The target is a YbaY family lipoprotein from Bradyrhizobium, possibly one domain of it: MEITGTLRVTDRGEVGALRGIVRLEDVTLADARSRVIATGPIVLQQGEDEGRFSISIPDDIERRAQYILSARLEGEHLQTGRACVFGTVVAYPWQPHDPPQDHLIVARRWTRQSN

The starting antibody Fv, with heavy (HC) and light (LC) chains each numbered sequentially: VH: QVQLQQSGAELVKPGASVKLSCKASGYTFTDLFFYWVKQRPGQGLEWIGEIFVEEGDTNFNEKFKSKATLTVDKSSSTAYMQLSSLTSEDSAVYYCTRLRFRLYWGQGTLVTVSA VL: DIQMTQSPASLSVSVGETVTITCRASENINNLVAWYQQKQGKSPQLLVYAASQLADGVPSRFSGSGSGTQYSLKINSLQSEDFGSYYCQHLFTLPWTFGGGTKLEIK

Predicted complex (target, then binder):
Amino acid sequence: MEITGTLRVTDRGEVGALRGIVRLEDVTLADARSRVIATGPIVLQQGEDEGRFSISIPDDIERRAQYILSARLEGEHLQTGRACVFGTVVAYPWQPHDPPQDHLIVARRWTRQSN
Amino acid sequence: QVQLQQSGAELVKPGASVKLSCKASGYTFTDLFFYWVKQRPGQGLEWIGEIFVEEGDTNFNEKFKSKATLTVDKSSSTAYMQLSSLTSEDSAVYYCTRLRFRLYWGQGTLVTVSA
Amino acid sequence: DIQMTQSPASLSVSVGETVTITCRASENINNLVAWYQQKQGKSPQLLVYAASQLADGVPSRFSGSGSGTQYSLKINSLQSEDFGSYYCQHLFTLPWTFGGGTKLEIK
Repeated sequence: MEITGTLRVTDRGEVGALRGIVRLEDVTLADARSRVIATGPIVLQQGEDEGRFSISIPDDIERRAQYILSARLEGEHLQTGRACVFGTVVAYPWQPHDPPQDHLIVARRWTRQSN
Repeated sequence: QVQLQQSGAELVKPGASVKLSCKASGYTFTDLFFYWVKQRPGQGLEWIGEIFVEEGDTNFNEKFKSKATLTVDKSSSTAYMQLSSLTSEDSAVYYCTRLRFRLYWGQGTLVTVSA
Repeated sequence: DIQMTQSPASLSVSVGETVTITCRASENINNLVAWYQQKQGKSPQLLVYAASQLADGVPSRFSGSGSGTQYSLKINSLQSEDFGSYYCQHLFTLPWTFGGGTKLEIK
């Protein structure tokens, strides 16, 4: 079983290629850290604001849990070489019984670009 | 369980500075943001700025860029906001929040600026 | 900066009525909207995230909807504990601005 979609980044700025992962996380326990169930790689080349992802889902996934999609990507500032982190900030719900669909998740810069 | 405990109420004079704290209890202090919100009595909410815990990077609402300084102490799991050159306009309740994909709010810290 | 225009600024309603609070963003924010309830003397509490998803423990009489630039929070069958202030916030690009708030008073 696969989850497919597009990751869009905002506030890209002067950052080189972004490399990271898209995650399926179990968030059923509201006061606990999420549990990562599955991941898929994501790469955005310099100048690309979108990239495709695919996550392979275990066949025995718990059907009653609450799941979200999340992402974290890293790259470097083109002039300074400083590490830059992008990621999702809101939950993107996913449920095992949902019809197959192409997801859109949006990440933004987590680190500050001072110019 | 995750909780945010903020420092106690402050009574300060115009022109002074104050440093507010927000201690997170949890097993991991990385991979997340703290952000701060201002609320004047009987008024709405204003986003002040954020700090990315892993790198210490900050982003500010332009309105607060010269007013607020954000720091974090990873060893004590504590985020700080310093407010400088206080005026009566700075009298408010200040909330910290912990952001990743699940939002937690502190109880708020009342700051009163009085001659 | 993205502006969030929230209306109405206040409402006076009776227990059992249905209310709708709206927020309009100055540009498309891709459903990256949160709604908060703030009771007198308390910190804000998350009601809805991602425009339509209820936070854990939020009663089903609350619902969020919308897309693009237009978003709504609906409270069906208002209860006495629902009075207080309500805020929207976008989480699309920085800064993460709030709507001006809606004070909900029980008639």

All structures and outcomes here are model predictions rather than experimental results.

HC R100 forms a salt bridge with target E25 near target R23, LC Y49 lies against target A91 and P93, and LC L94 grazes target R108. Does HC R100N with LC Y49P/L94I bind better or worse than the parent sequence, the best design so far?

Prediction: Far worse. The model cannot place the variant reliably. Losing a charge pair and an aromatic surface could both hurt, but the substitutions cannot be judged separately.

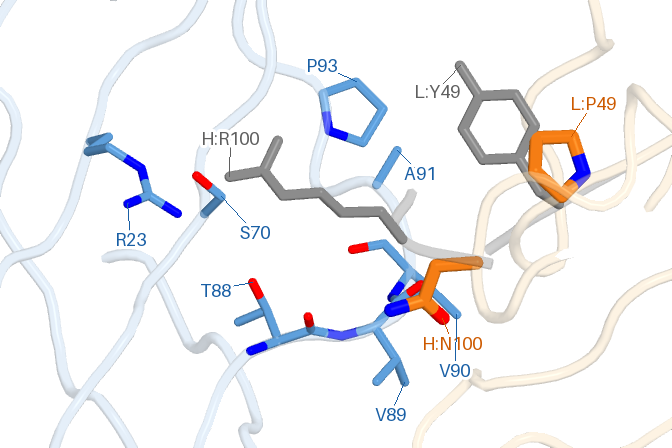
HC R100N and LC Y49P laid onto the parent's pose near target R23, A91 and P93, with old side chains gray, new ones orange and target residues blue. Throughout, dashed lines are the polar contacts of just the one model drawn; only those that persist from model to model count as bonds in the text.

HC F101 touches target V27, S34 and I68, while LC L32 meets target V90 and V106. Is the binder improved by HC F101Y with LC L32K?

Prediction: It appears not; binding worsens greatly. No dependable pose emerges. Both substitutions bring polar groups to largely greasy surfaces, and burying lysine's charge may be especially costly.

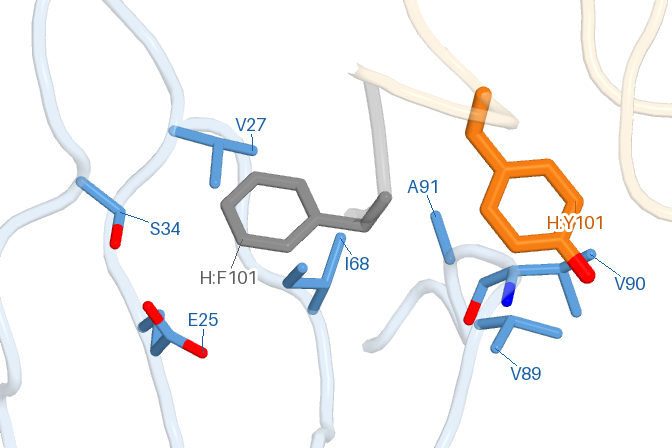
HC F101Y laid onto the parent's pose near target V27, S34 and I68.

LC W96 rests against target V89 and R108. Does LC W96Y raise binding?

Prediction: It does, and the substitution is kept. LC Y96 hydrogen-bonds to target R108, and LC L94 now leans on that arginine too. The smaller ring, with a hydroxyl that can accept a hydrogen bond, probably suits arginine better.

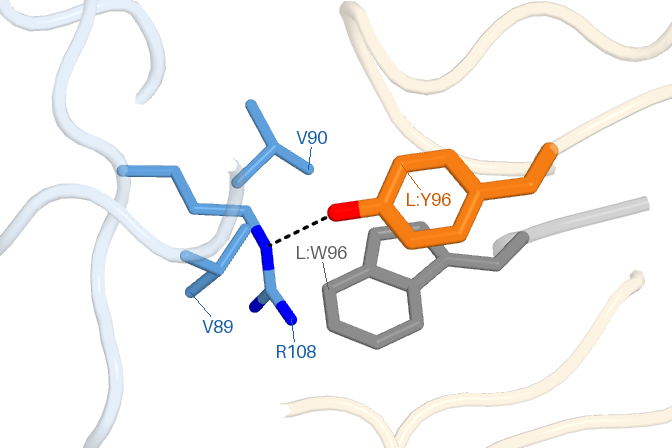
LC W96Y with target V89, V90 and R108.

HC Y27 lines target D31, A32 and R33, hydrogen-bonding to the backbone of the last. LC L32 now touches target V90 and Y92. Is HC Y27W with LC L32F a stronger or weaker binder than the parent sequence?

Prediction: Much weaker. The binding position becomes uncertain. Both side chains grow, so crowding at either site is plausible.

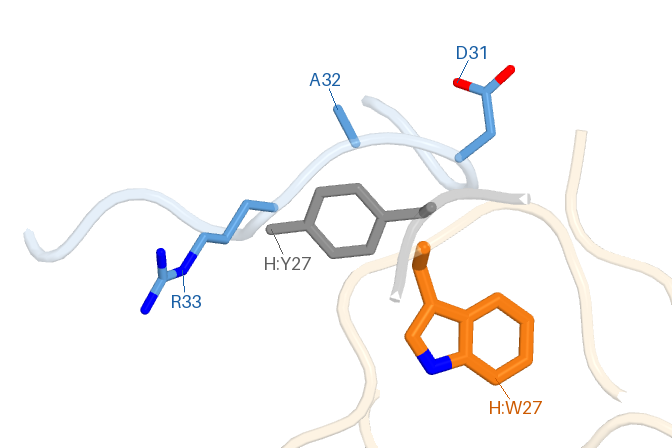
HC Y27W with target D31, A32 and R33.

Could LC L32F alone, replacing the leucine against target V90 and Y92, weaken the interaction?

Prediction: Yes, it likely weakens it severely. Again there is no reliable pose. Phenylalanine is still hydrophobic, so its bulk or rigid shape is the likelier problem. It could account for the previous round by itself, leaving the effect of HC Y27W unknown.

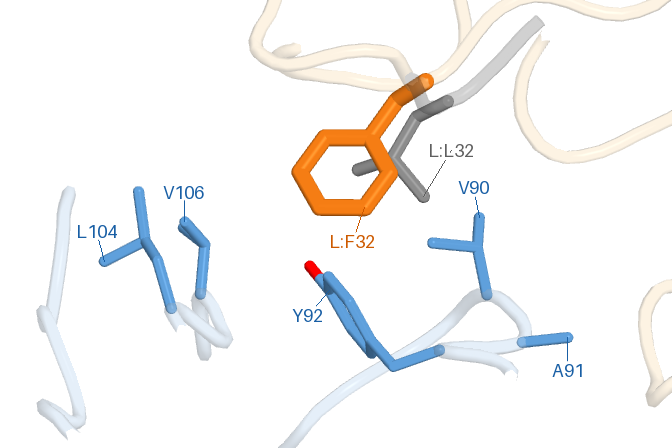
LC L32F with target V90, Y92 and V106.

HC F33 nestles against target V89, R108 and W110. Is HC F33W worth synthesizing if my goal is tighter binding?

Prediction: No, it probably binds far worse. This single change leaves the model unable to settle on a complex, suggesting that the space holds one ring but not tryptophan's two.

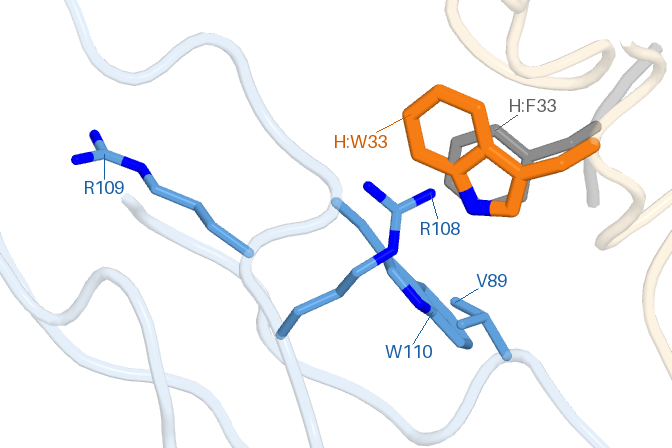
HC F33W with target V89, R108 and W110.

HC R102 hydrogen-bonds to target Q66 and the backbone of target V27. LC A50 brushes target A91, and LC F92 covers target V106. Does HC R102S with LC A50S/F92L leave binding better or worse?

Prediction: Far worse. No convincing arrangement is found. Serine is probably too short to replace arginine's hydrogen bonds, and leucine offers less surface than phenylalanine, though neither is tested alone.

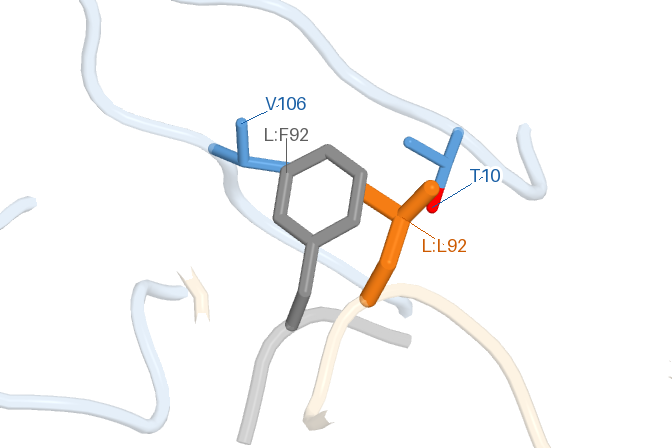
LC F92L with target T10 and V106.

LC N30 has no consistent target contact, and LC F92 sits against target V106. Is the binder improved by LC N30Y/F92Y?

Prediction: It appears so, and both join the parent sequence. LC Y30 reaches target R8, while LC Y92 touches target T10 as well as V106. Together the tyrosines seem to cover more of the target's strands, since their flat rings can lie against both polar and greasy side chains.

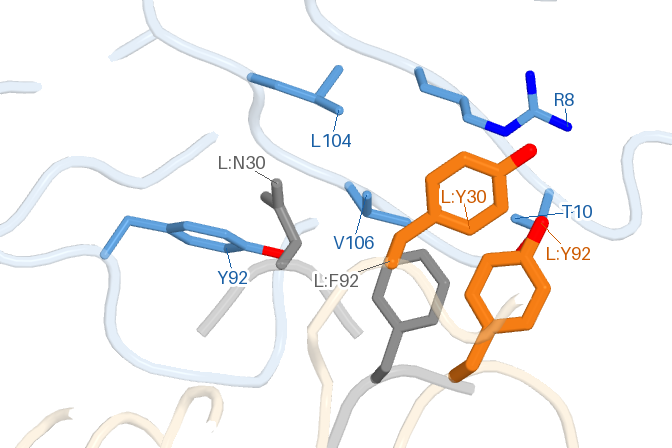
LC N30Y/F92Y with target R8, T10, L104 and V106.

HC D31 makes no lasting contact in the current pose, and LC Q53 touches target P93. Does HC D31E with LC Q53H raise binding?

Prediction: It does, and both are carried forward. HC E31 still has no steady partner, and LC H53 meets the same proline. A histidine ring may fit proline well, but the contacts do not explain the gain.

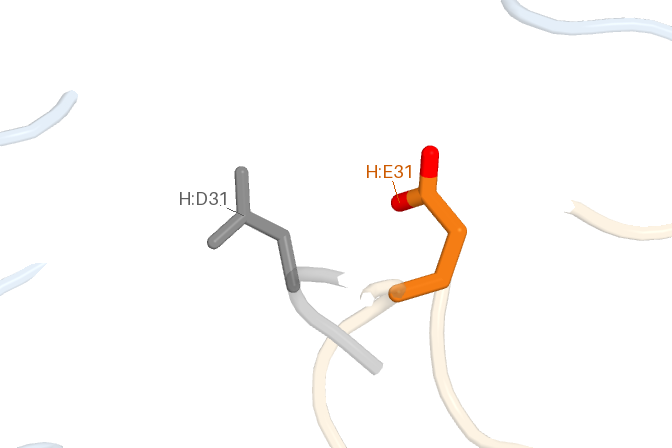
HC D31E, with the old binder laid onto the new pose and no target residue close enough to draw.

HC F101 lies among target E25, V27, S34 and I68, and LC T93 touches target T10. Is HC F101H with LC T93N a stronger or weaker binder?

Prediction: Neither, about on par, so the parent sequence stays. HC H101 keeps only target V27 and I68, and LC N93 loses its contact. Those two hydrophobic partners may supply most of what the ring at HC 101 needs.

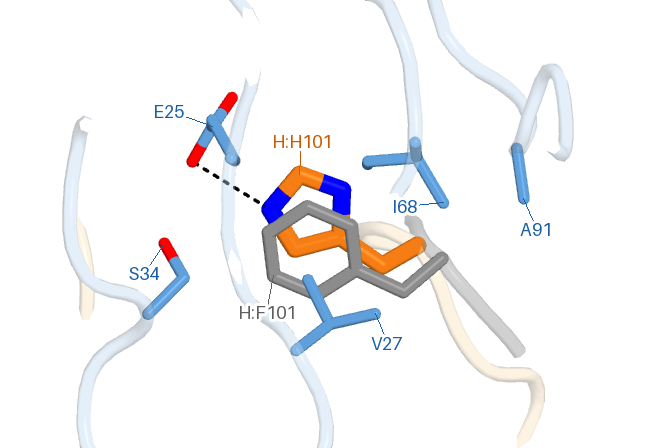
HC F101H with target E25, V27, S34 and I68.

HC F33 meets target R108 and W110, while HC F101 touches target E25, V27, S34 and I68. Could HC F33Y/F101Y weaken the interaction?

Prediction: Yes, it likely weakens it. HC Y33 keeps target W110 but trades R108 for V89, and HC Y101 retains only target I68. Neither hydroxyl finds a hydrogen bond on the target, so they may displace the rings without compensation.

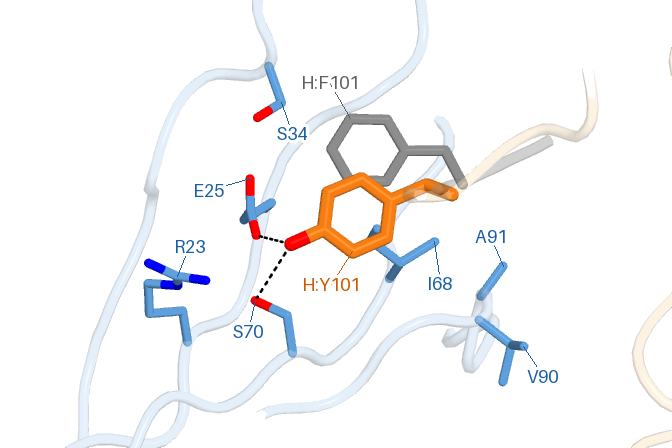
HC F101Y with target E25, S34 and I68.

HC F33 adjoins target R108 and W110. HC R102 touches target A30 and hydrogen-bonds to target Q66 and the V27 backbone. Is HC F33P/R102L worth synthesizing for tighter binding?

Prediction: No, it probably binds much worse. HC P33 only skims target V89, and HC L102 has no stable contact. The salt bridge from HC E54 to target R72 also disappears, and HC R100 no longer sits near target R23. Removing both an aromatic ring and a hydrogen-bond donor seems to loosen the heavy chain more widely.

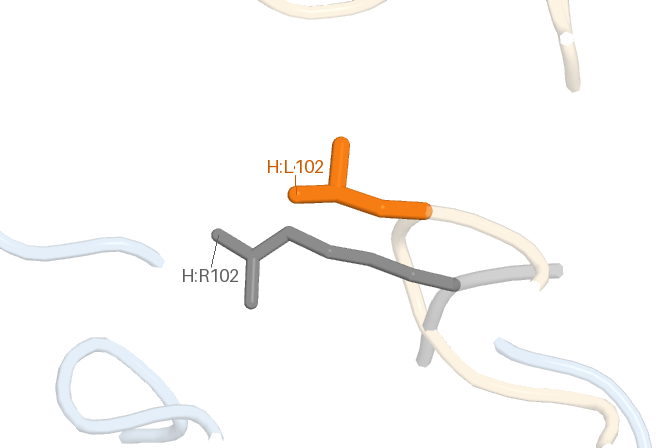
HC R102L, with the old binder laid onto the new pose and no target residue close enough to draw.

HC E50 forms a salt bridge with target R108, and LC D56 lightly touches target Q66. Does HC E50R with LC D56E leave binding better or worse?

Prediction: Far worse. The model finds no trustworthy pose. Setting arginine against arginine turns attraction into repulsion, a likelier cause than the conservative LC substitution.

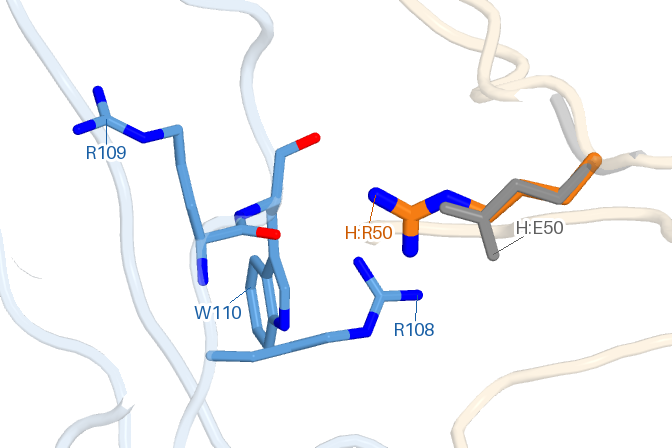
HC E50R laid onto the parent's pose near target R108, R109 and W110.

LC L91 rests against target V90. Is the binder improved by LC L91I?

Prediction: It appears not; binding worsens. LC I91 still meets target V90, but HC R100 loses its salt bridge to target E25. Isoleucine branches closer to the backbone, which may shift the fit enough to disturb the other chain.

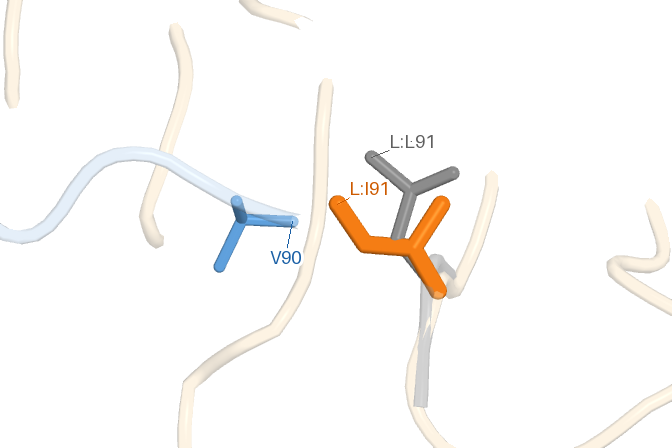
LC L91I with target V90.

LC L91 touches target V90, LC T93 touches target T10, and LC Y96 hydrogen-bonds to target R108. Does LC L91Y/T93N/Y96W raise binding?

Prediction: It doesn't; it lowers it sharply. The variant cannot be positioned with confidence. It reverses the favorable change at LC 96 and adds bulk at LC 91, where shape already seems to matter. Both may contribute.

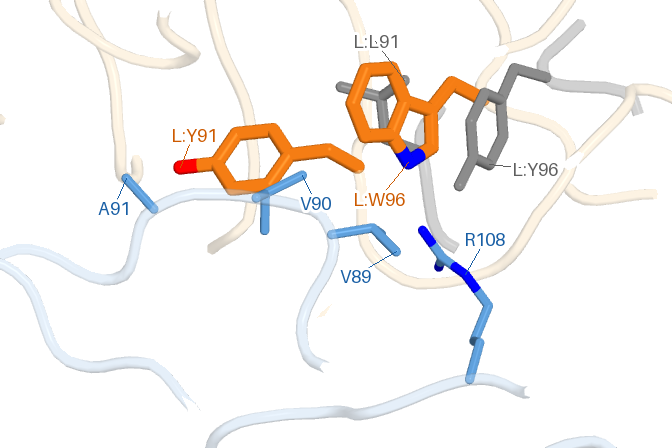
LC L91Y/Y96W with target V89, V90 and R108.

HC E55 has no regular target contact, HC F101 touches target E25, V27, S34 and I68, and LC L32 now meets target Y92 and V106. Is HC E55T/F101H with LC L32N a stronger or weaker binder?

Prediction: Stronger, and all three enter the parent sequence. HC T55 remains without a partner, HC H101 holds target V27 and I68, and LC N32 both touches and hydrogen-bonds to target Y92. Compact, neutral asparagine may fit where lysine and phenylalanine seemingly do not. Its new bond is a plausible source of the gain, though no variant isolates it.

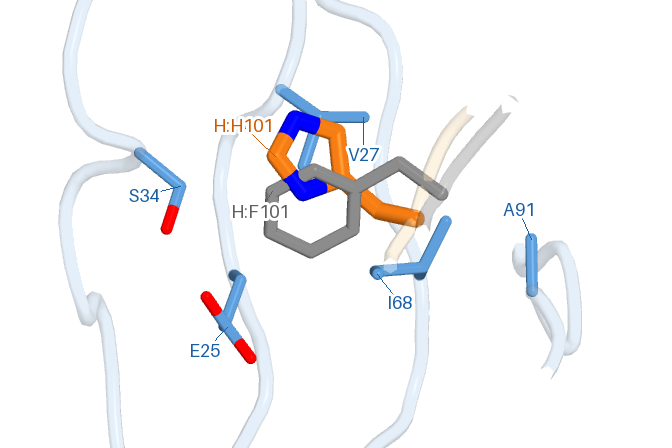
HC F101H with target E25, V27, S34 and I68.

LC Y92 hydrogen-bonds to target R8 and touches target T10 and V106, while LC Y96 hydrogen-bonds to target R108. Could LC Y92W/Y96F weaken the interaction?

Prediction: Yes, it likely weakens it greatly. LC W92 keeps only target V106, LC F96 scarcely reaches target R108, and LC Y30 loses target R8. Both sites remain aromatic, which points to the missing hydroxyls, although tryptophan's bulk may also matter.

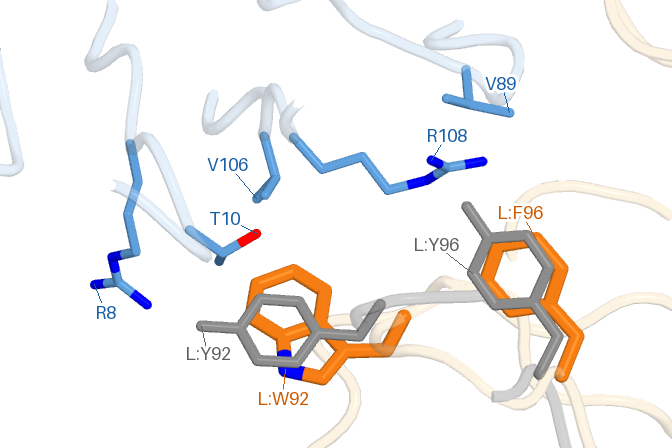
LC Y92W/Y96F with target R8, T10, V106 and R108.

HC E31 now forms salt bridges with target R23 and R72 and touches target W110. LC Y49 lies against target A91 and P93. Is HC E31W with LC Y49W worth synthesizing for tighter binding?

Prediction: No, it probably binds worse. LC W49 keeps the same partners, but HC W31 retains only target W110. HC E54 also loses target R72, HC D57 loses target T111, and HC R100 is no longer close to target R23. A larger ring seems a poor trade for an acid beside two arginines.

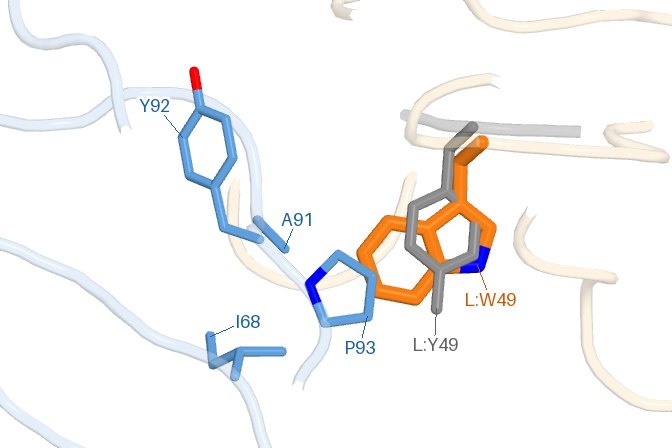
LC Y49W with target I68, A91, Y92 and P93.

The best design overall carries HC D31E/E55T/F101H and LC N30Y/L32N/Q53H/F92Y/W96Y. It is predicted to bind far better than the start, with a confidently modelled interface: VH: QVQLQQSGAELVKPGASVKLSCKASGYTFTELFFYWVKQRPGQGLEWIGEIFVETGDTNFNEKFKSKATLTVDKSSSTAYMQLSSLTSEDSAVYYCTRLRHRLYWGQGTLVTVSA VL: DIQMTQSPASLSVSVGETVTITCRASENIYNNVAWYQQKQGKSPQLLVYAASHLADGVPSRFSGSGSGTQYSLKINSLQSEDFGSYYCQHLYTLPYTFGGGTKLEIK

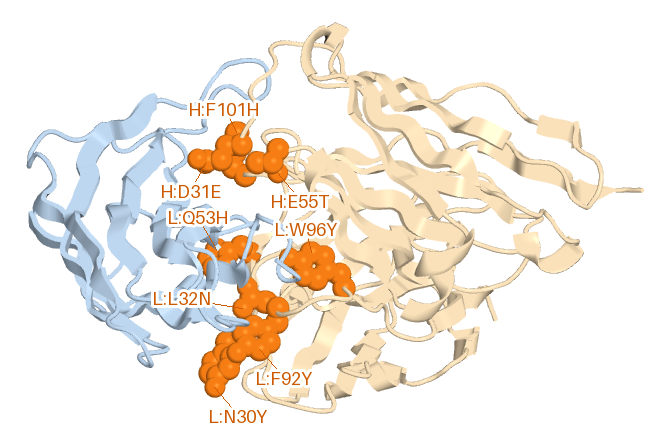
The final complex, with the target pale blue, the binder pale orange and side chains that differ from the start shown as orange spheres.

What does this target want from a binder?

The predictions favor acids and tyrosines facing its arginines. HC E31 pairs with target R23 and R72, HC E54 with target R72, and HC E50 with target R108. Tyrosines at LC 92 and 96 hydrogen-bond to target R8 and R108 respectively, while LC Y30 covers target R8 and L104. The binder's own arginines appear worth keeping: HC R100 for target E25, and HC R102 for target Q66 and the V27 backbone.

Elsewhere the models favor a close fit: phenylalanine at HC 33 against target V89, R108 and W110, histidine or phenylalanine at HC 101 against target V27 and I68, leucine at LC 91 against target V90, and asparagine at LC 32 beside target Y92. HC Y27 lines the target's D31 to R33 loop, and LC Y49 and H53 meet target P93.

The clearest predicted losses, each from a single substitution, come with extra bulk at HC 33 or LC 32 and isoleucine at LC 91. Combined substitutions also argue against placing a positive charge opposite target R108, removing the salt bridges, or giving up the tyrosine hydroxyls at LC 92 and 96.